Interviewer: The target is a STAS domain-containing protein from Flavobacteriaceae.

Target sequence: MALEIKEQHGIFEILGTVTSQNLGALSIYFQTVLEKEESIVVNIEGVVKMDSSSALFFEKLYKEAAASHKVVTIVGKQNADIAKIMRMTKTDYILSPDRA

Starting minibinder sequence: SEAEFRRARRRFVQHAQAAAEAAEENGIRIEIEIEGGERFSIRELMRDREENREEFDRKVDEIMESYRRTGEFRLRVTPVN

Modelled complex:
Amino acid sequence: MALEIKEQHGIFEILGTVTSQNLGALSIYFQTVLEKEESIVVNIEGVVKMDSSSALFFEKLYKEAAASHKVVTIVGKQNADIAKIMRMTKTDYILSPDRA
Amino acid sequence: SEAEFRRARRRFVQHAQAAAEAAEENGIRIEIEIEGGERFSIRELMRDREENREEFDRKVDEIMESYRRTGEFRLRVTPVN
Repeated sequence: MALEIKEQHGIFEILGTVTSQNLGALSIYFQTVLEKEESIVVNIEGVVKMDSSSALFFEKLYKEAAASHKVVTIVGKQNADIAKIMRMTKTDYILSPDRA
Repeated sequence: SEAEFRRARRRFVQHAQAAAEAAEENGIRIEIEIEGGERFSIRELMRDREENREEFDRKVDEIMESYRRTGEFRLRVTPVN
């Protein structure tokens, strides 16, 4: 299962499938990025498949950044499948109301 | 801008280091793909940083030249098999 991350000026676009197999890698990657960055945008509109574990991961990332006085903006509200799973897991509050 | 480009180079090195750690801990392959389809192994790049600085700098220069033309860095994450 392949995953692509595109980065442009602090905007990280995730494309493909987020699975338990690649969540560990994403966690380490973004934790390391946030050691040096105070604000990033993570765009998940291009995620094709997501499960509950993935939704909880993005919530954890959002909350841990805030606890360290940093900002993670998660863009994905226009993806109906993502919005649905995040509503079911009660993590949809982390999704930015605005455009990418 | 020159300042923005220098920040991008520093950010790229940070991303490459993060990707190398992620790849090692999770048994996955991460590659940087540049314009034209050439791909650079993150593990090899970070090894070159320690063992062959000239090769590291050459690869980073190619990657940054691609970034200058496209405005983006692209990472491909695939399972090792």

All structures and outcomes here come from computation, not measurement.

What does the binder substitution Q14->D do?

Designer: Predicted binding is stronger. Position 14, on the binder's first helix, rests against target K36 as either glutamine or aspartate. Aspartate adds a negative charge beside that lysine, which probably explains the gain. D14 is carried forward in the running best.

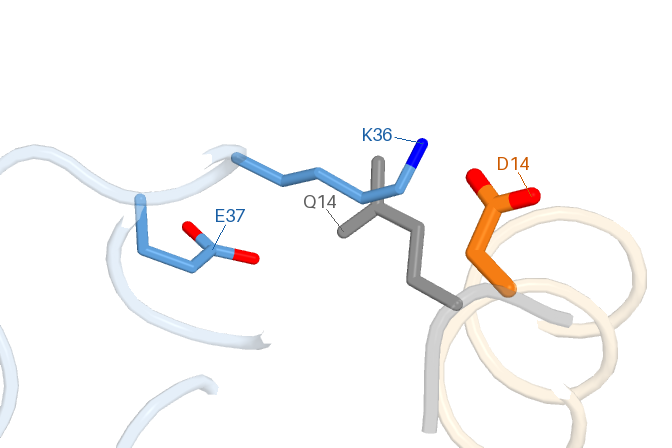
Binder Q14->D is shown near target K36 and E37, with the old side chain gray, the new one orange and target residues blue. Throughout, dashed lines are the polar contacts of just the one model drawn; only those that persist from model to model count as bonds in the text.

Interviewer: What about Y67->S, in the binder's third helix?

Designer: This mutant underperforms badly in silico and is dropped. Y67 only grazes target H9, yet with serine the binder has no reliable placement on the target. So faint a contact doesn't explain the loss, though the ring may support the binder's own fold.

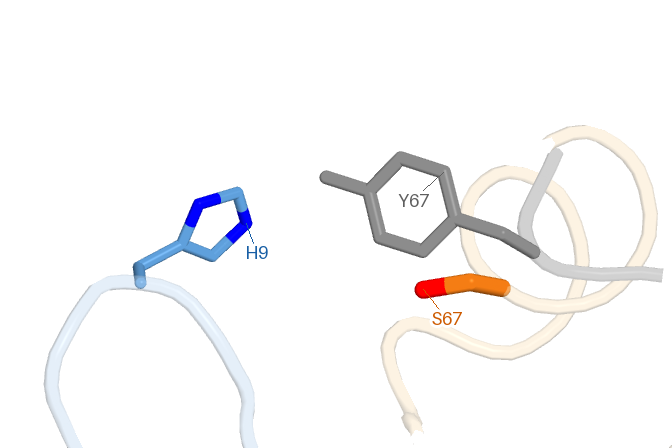
Binder Y67->S is shown beside target H9.

Interviewer: How does F73->L, on the binder's third strand, fare?

Designer: Predicted binding is far weaker, so F73 stays. Its backbone hydrogen-bonds to the backbone of target E7, while the mutant yields no trustworthy complex. Leucine has the same backbone groups, so I infer that the aromatic side chain helps hold this strand in position for pairing.

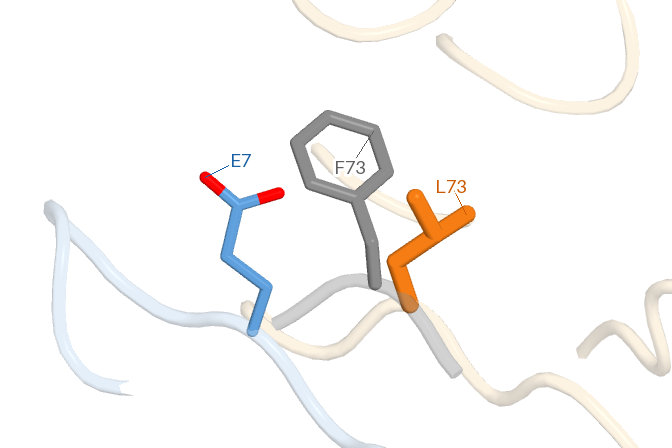
Binder F73->L appears with target E7.

Interviewer: Suppose the binder takes E72->D together with F73->K?

Designer: The pair is computed to be highly unfavorable, and neither is kept. In the running best, binder loop residue E72 forms a salt bridge with target K6, and F73 pairs with target E7. The mutant's binding mode is uncertain. Aspartate shortens the acid's reach and lysine replaces a hydrophobic ring with a charge, so either could be responsible.

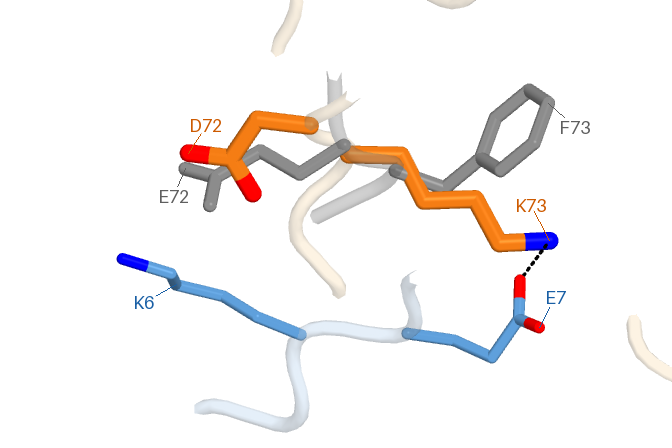
Binder E72->D and F73->K are drawn with target K6 and E7.

Interviewer: And H15->A, on the binder's first helix?

Designer: Predicted binding is much weaker. H15 lies against target E7 and F12, and with alanine no dependable complex emerges. A methyl group probably cannot fill the space left by the ring, and it offers no hydrogen bonds. The running best keeps histidine.

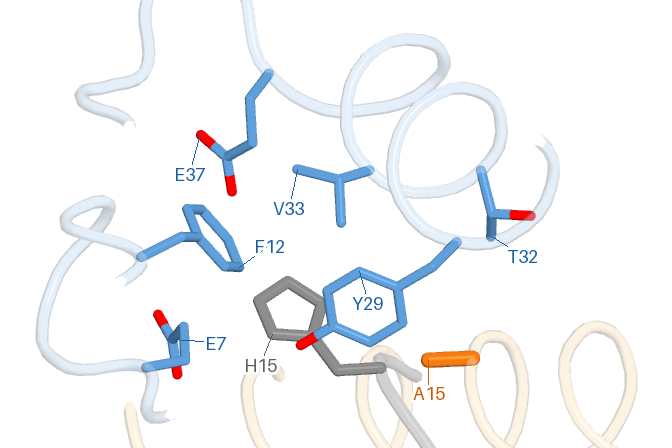
Binder H15->A is shown among target E7, F12, Y29, T32, V33 and E37.

Interviewer: What happens with L75->I and V77->E, both on the binder's third strand?

Designer: The mutant underperforms by a wide margin in silico and is set aside. Binder L75 and V77 make backbone hydrogen bonds to target I5 and L3, and their side chains meet target Y29 and L3, respectively. The mutant cannot be placed with confidence. A charge in such hydrophobic surroundings is a plausible cause, but isoleucine's effect isn't isolated.

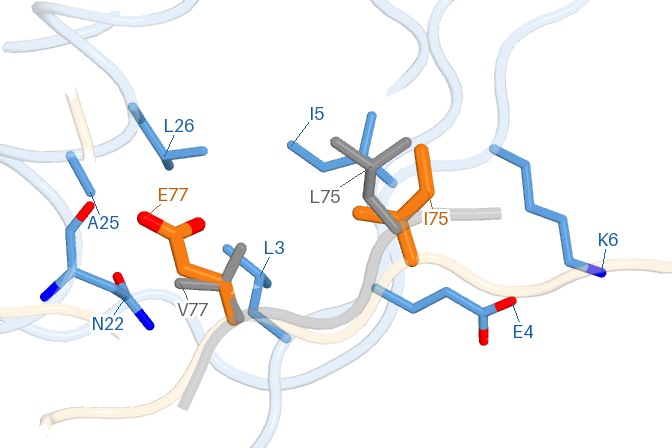
Binder L75->I and V77->E are overlaid on the earlier design's pose, near target residues including L3, I5, A25 and L26.

Interviewer: What if binder position 77 changes alone, V77->L?

Designer: That substitution is computed to be favorable. Leucine preserves the backbone hydrogen bond and side-chain contact with target L3, and also reaches target I5. The longer hydrophobic side chain seems to cover this patch more fully. L77 joins D14 in the running best.

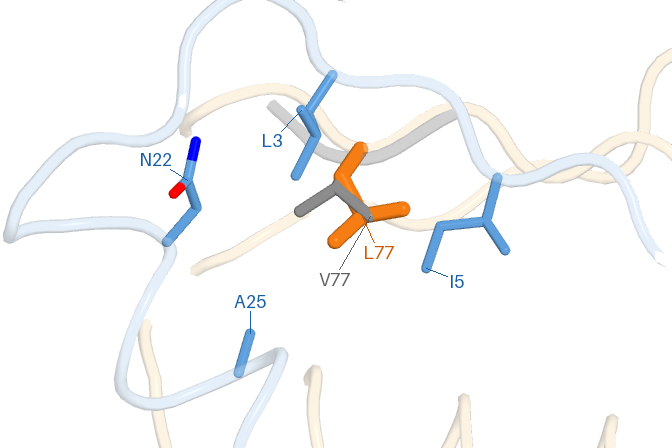
Binder V77->L is shown with target L3, I5, N22 and A25.

Interviewer: How about combining D14->E with L77->V in the binder?

Designer: Predicted binding becomes far weaker, so both are rejected. In the running best, D14 forms a salt bridge with target K36, and L77 touches target L3 and I5. The mutant has no clear binding arrangement. Valine was compatible with a complex earlier, which casts suspicion on glutamate's extra length, but both substitutions may contribute.

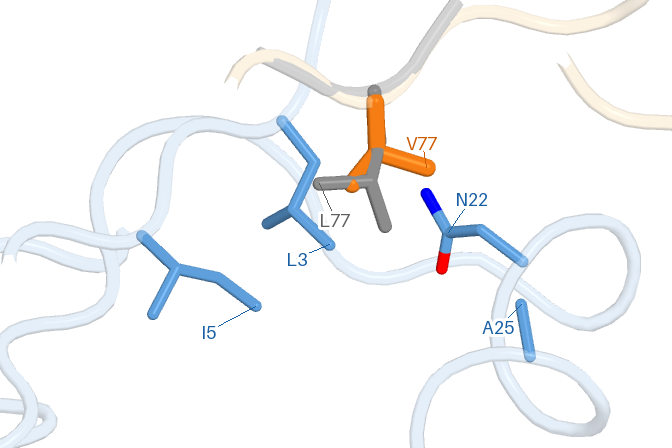
Binder L77->V is drawn beside target L3, I5, N22 and A25.

Interviewer: What comes of L75->V with T78->S, on the binder's third strand?

Designer: This mutant outperforms the running best in silico, and both substitutions are carried forward. V75 retains the backbone bond to target I5 and the contact with target Y29, while S78 sits against target A2 as threonine did.

The differences lie elsewhere. Binder H15 gains contact with target K36, and binder N26 and I28 with the target's I28. Binder A18 eases away from target T32, and binder A22 from target A25 and I28. The binder may settle differently with smaller side chains, though neither substitution can take sole credit.

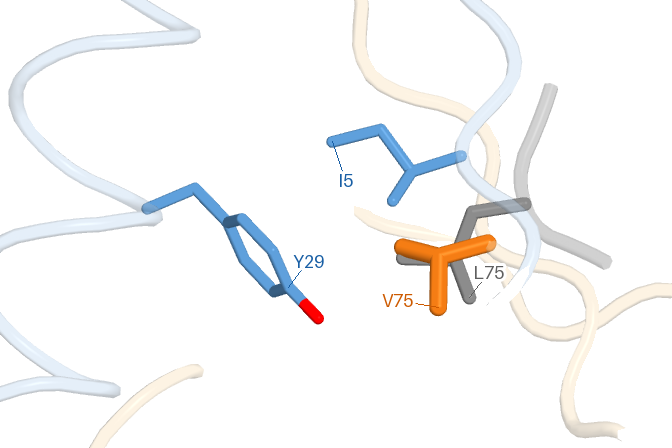
Binder L75->V appears with target I5 and Y29.

Interviewer: And V75->Y at that same binder position?

Designer: It is computed to be strongly unfavorable, so V75 stays. Tyrosine still pairs with target I5 and touches target Y29. However, binder H15 loses its contact with target K36 and its hydrogen bond to target E37, binder L77 loses target L26, and binder E33 comes near the like-charged target E4. The bulky ring probably pushes the wider interface out of position.

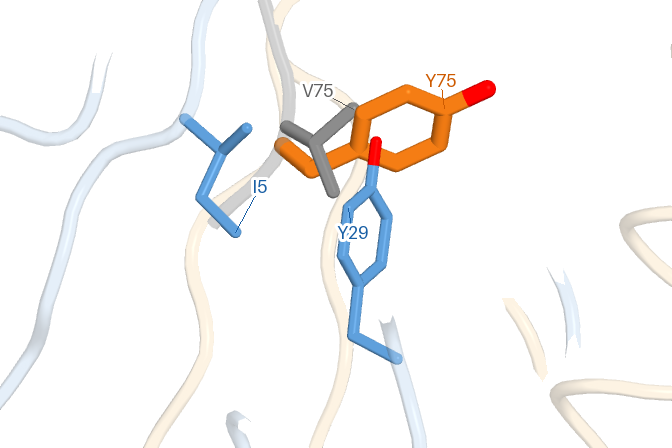
Binder V75->Y is shown against target I5 and Y29.

Interviewer: What about A18->E on the binder's first helix, along with V75->N?

Designer: Predicted binding is much weaker, and neither is retained. Binder A18 only brushes target T32, E35 and K36, while V75 rests on target Y29. No credible complex is predicted for the mutant. Asparagine puts a polar group at a hydrophobic contact, and glutamate might repel target E35, but their effects can't be separated.

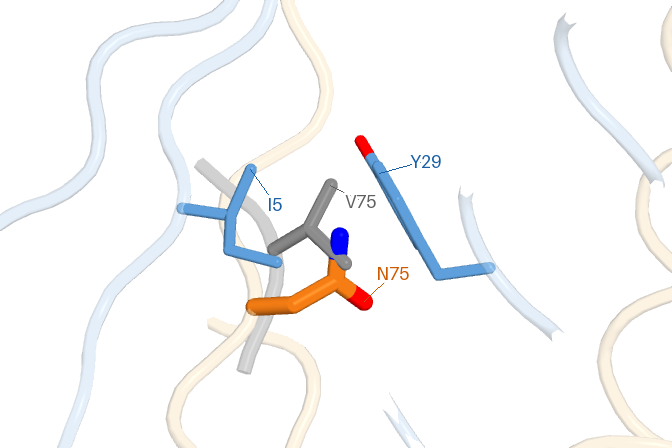
Binder V75->N is drawn with target I5 and Y29.

Interviewer: How does the binder respond to V75->A alone?

Designer: It underperforms severely in silico. The backbone bond to target I5 survives, but alanine no longer reaches target Y29. Binder A18 and A22 gain contacts, yet binder H15 again loses target E37, binder L77 loses target L26, and binder E33 approaches target E4. Taken with tyrosine, this suggests that position 75 needs a medium-sized hydrophobic side chain. Valine remains.

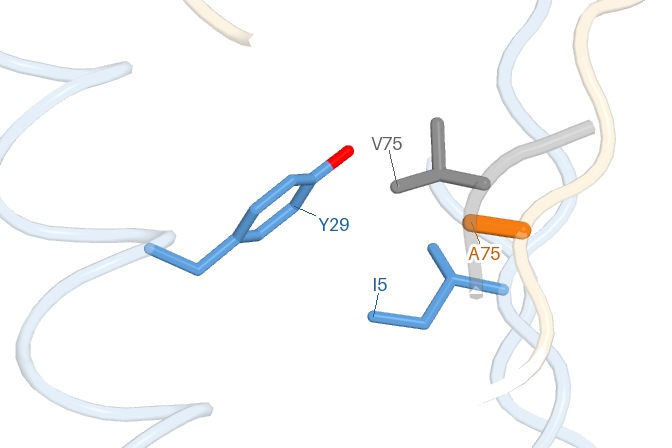
Binder V75->A appears beside target I5 and Y29.

Interviewer: What does A18->Y do on the binder's helix?

Designer: Predicted binding is weaker, so A18 stays. Tyrosine presses against target T32 and E35, which alanine only skims, but the hydrogen bond from binder H15 to target E37 disappears. The added packing may come at the expense of a more useful interaction nearby.

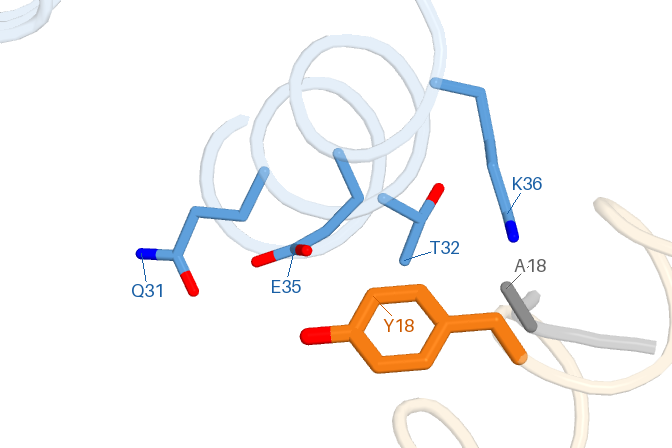
Binder A18->Y is shown with target Q31, T32, E35 and K36.

Interviewer: And A19->S on that helix, with I28->R on the binder's first strand?

Designer: Together they are computed to be very unfavorable, and both are discarded. Binder I28 nestles against target A25 and the target's own I28, whereas binder A19 hardly reaches target T32. The mutant's position on the target is unresolved. Arginine seems poorly suited to that hydrophobic patch, although serine could also destabilize the helix.

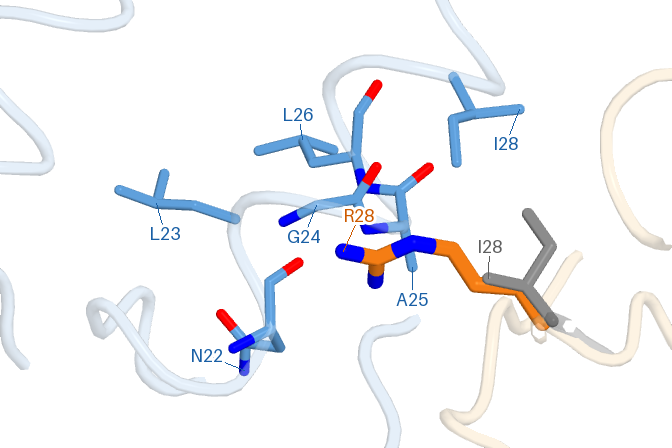
Binder I28->R is overlaid on the earlier design's pose, near target N22, L23, G24, A25, L26 and I28.

Interviewer: How do R11->K and A18->L fare, both on the binder's first helix?

Designer: Predicted binding is essentially unchanged. K11 forms a salt bridge with target E37, which R11 only grazes in the running best, and L18 leans on target K36. Meanwhile, binder H15 trades target K36 and E37 for contact with target Y29 and a hydrogen bond to target T32. Gains and losses may cancel, and the running best stays as it is.

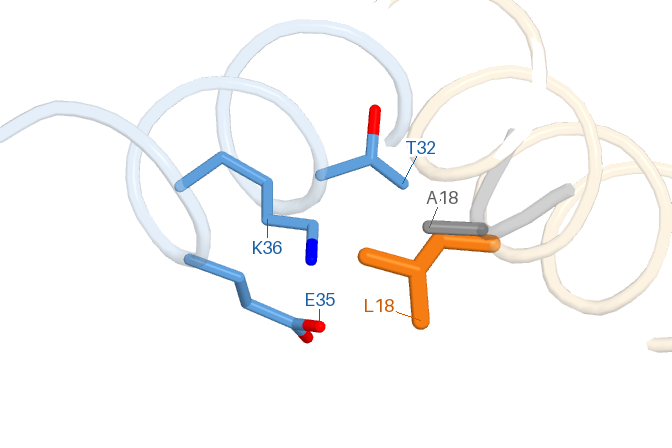
Binder A18->L is drawn near target T32, E35 and K36.

Interviewer: What about F73->V with R76->A, on the binder's third strand?

Designer: The mutant greatly underperforms in silico and is not kept. F73 both pairs with and lies against target E7, while R76 makes only glancing contact with target A2 and L3. With both replaced, the predicted complex is unreliable. That fits a role for the F73 ring, though losing the arginine may matter too.

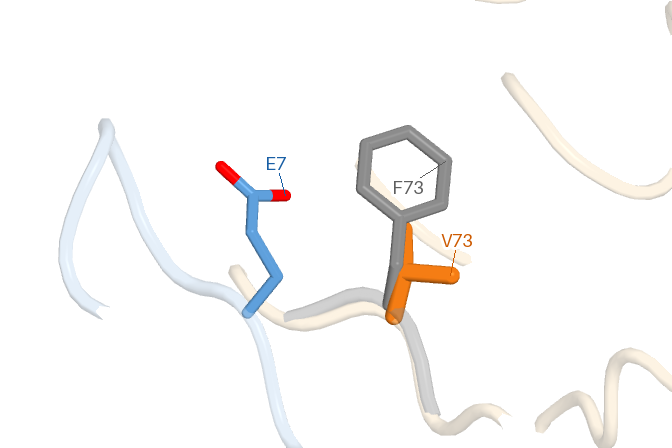
Binder F73->V is shown next to target E7.

Interviewer: What happens when the binder combines A19->L with L77->V?

Designer: Predicted binding is stronger, and this mutant becomes the running best. Where A19 scarcely met target T32, L19 fits against both T32 and Y29 on the target's helix. V77 keeps the backbone bond to target L3 and contacts with target A25 and Y29, but gives up target I5 and L26. Binder R11 also gains a salt bridge to target E7, and binder A22 meets target T32. The new helix packing plausibly outweighs the lost strand contacts, but A19->L isn't tested alone.

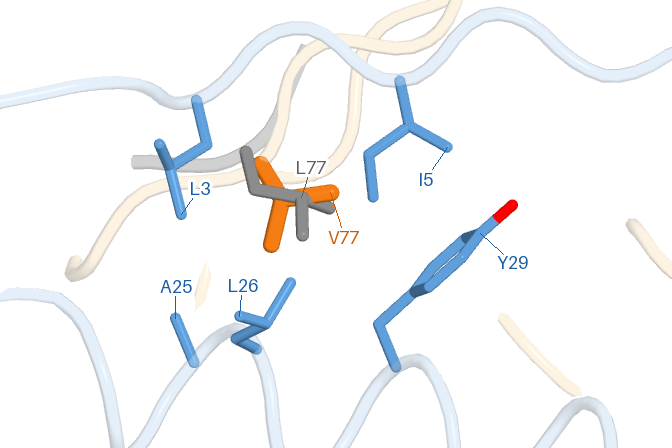
Binder L77->V appears among target L3, I5, A25, L26 and Y29.

Interviewer: Which design is best overall?

Designer: That mutant, which carries Q14->D, A19->L, L75->V and T78->S relative to the start. Its predicted binding is far stronger than the starting design's, and its interface is modelled with confidence.

Final sequence: SEAEFRRARRRFVDHAQALAEAAEENGIRIEIEIEGGERFSIRELMRDREENREEFDRKVDEIMESYRRTGEFRVRVSPVN

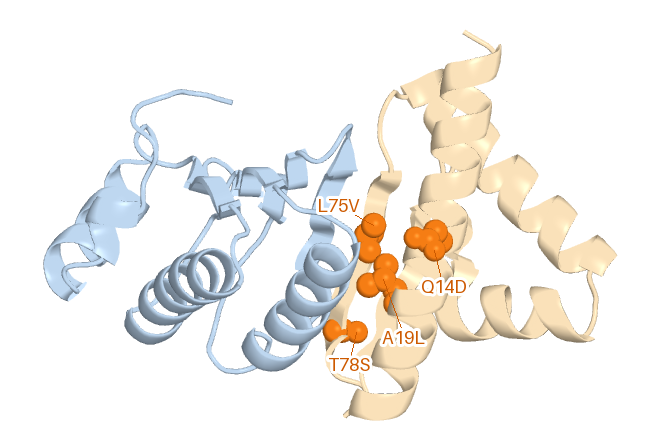
The whole final complex is shown with the target pale blue, the binder pale orange and side chains that differ from the start as orange spheres.

Interviewer: So what does this target want from a binder?

Designer: The predictions favor a strand that pairs with the target's backbone, joining binder positions 73, 75 and 77 to target E7, I5 and L3. They prefer phenylalanine at 73 and a medium hydrophobic side chain, valine or leucine, at 75 and 77. Binder L19 and I28 extend the hydrophobic contact across target A25, I28, Y29 and T32.

Around that core, they favor complementary polar groups: binder D14 by target K36, binder H15 by target E37, binder R11 by target E7 and E37, binder E72 by target K6, and binder R74 by target E4.

On the binder, they argue against alanine or tyrosine at 75, tyrosine at 18, and removing the rings of H15, F73 or Y67, even though Y67 hardly meets the target. Charges at binder 28 or 77 and a polar residue at 75 also look unfavorable in silico, but that evidence comes only from paired substitutions.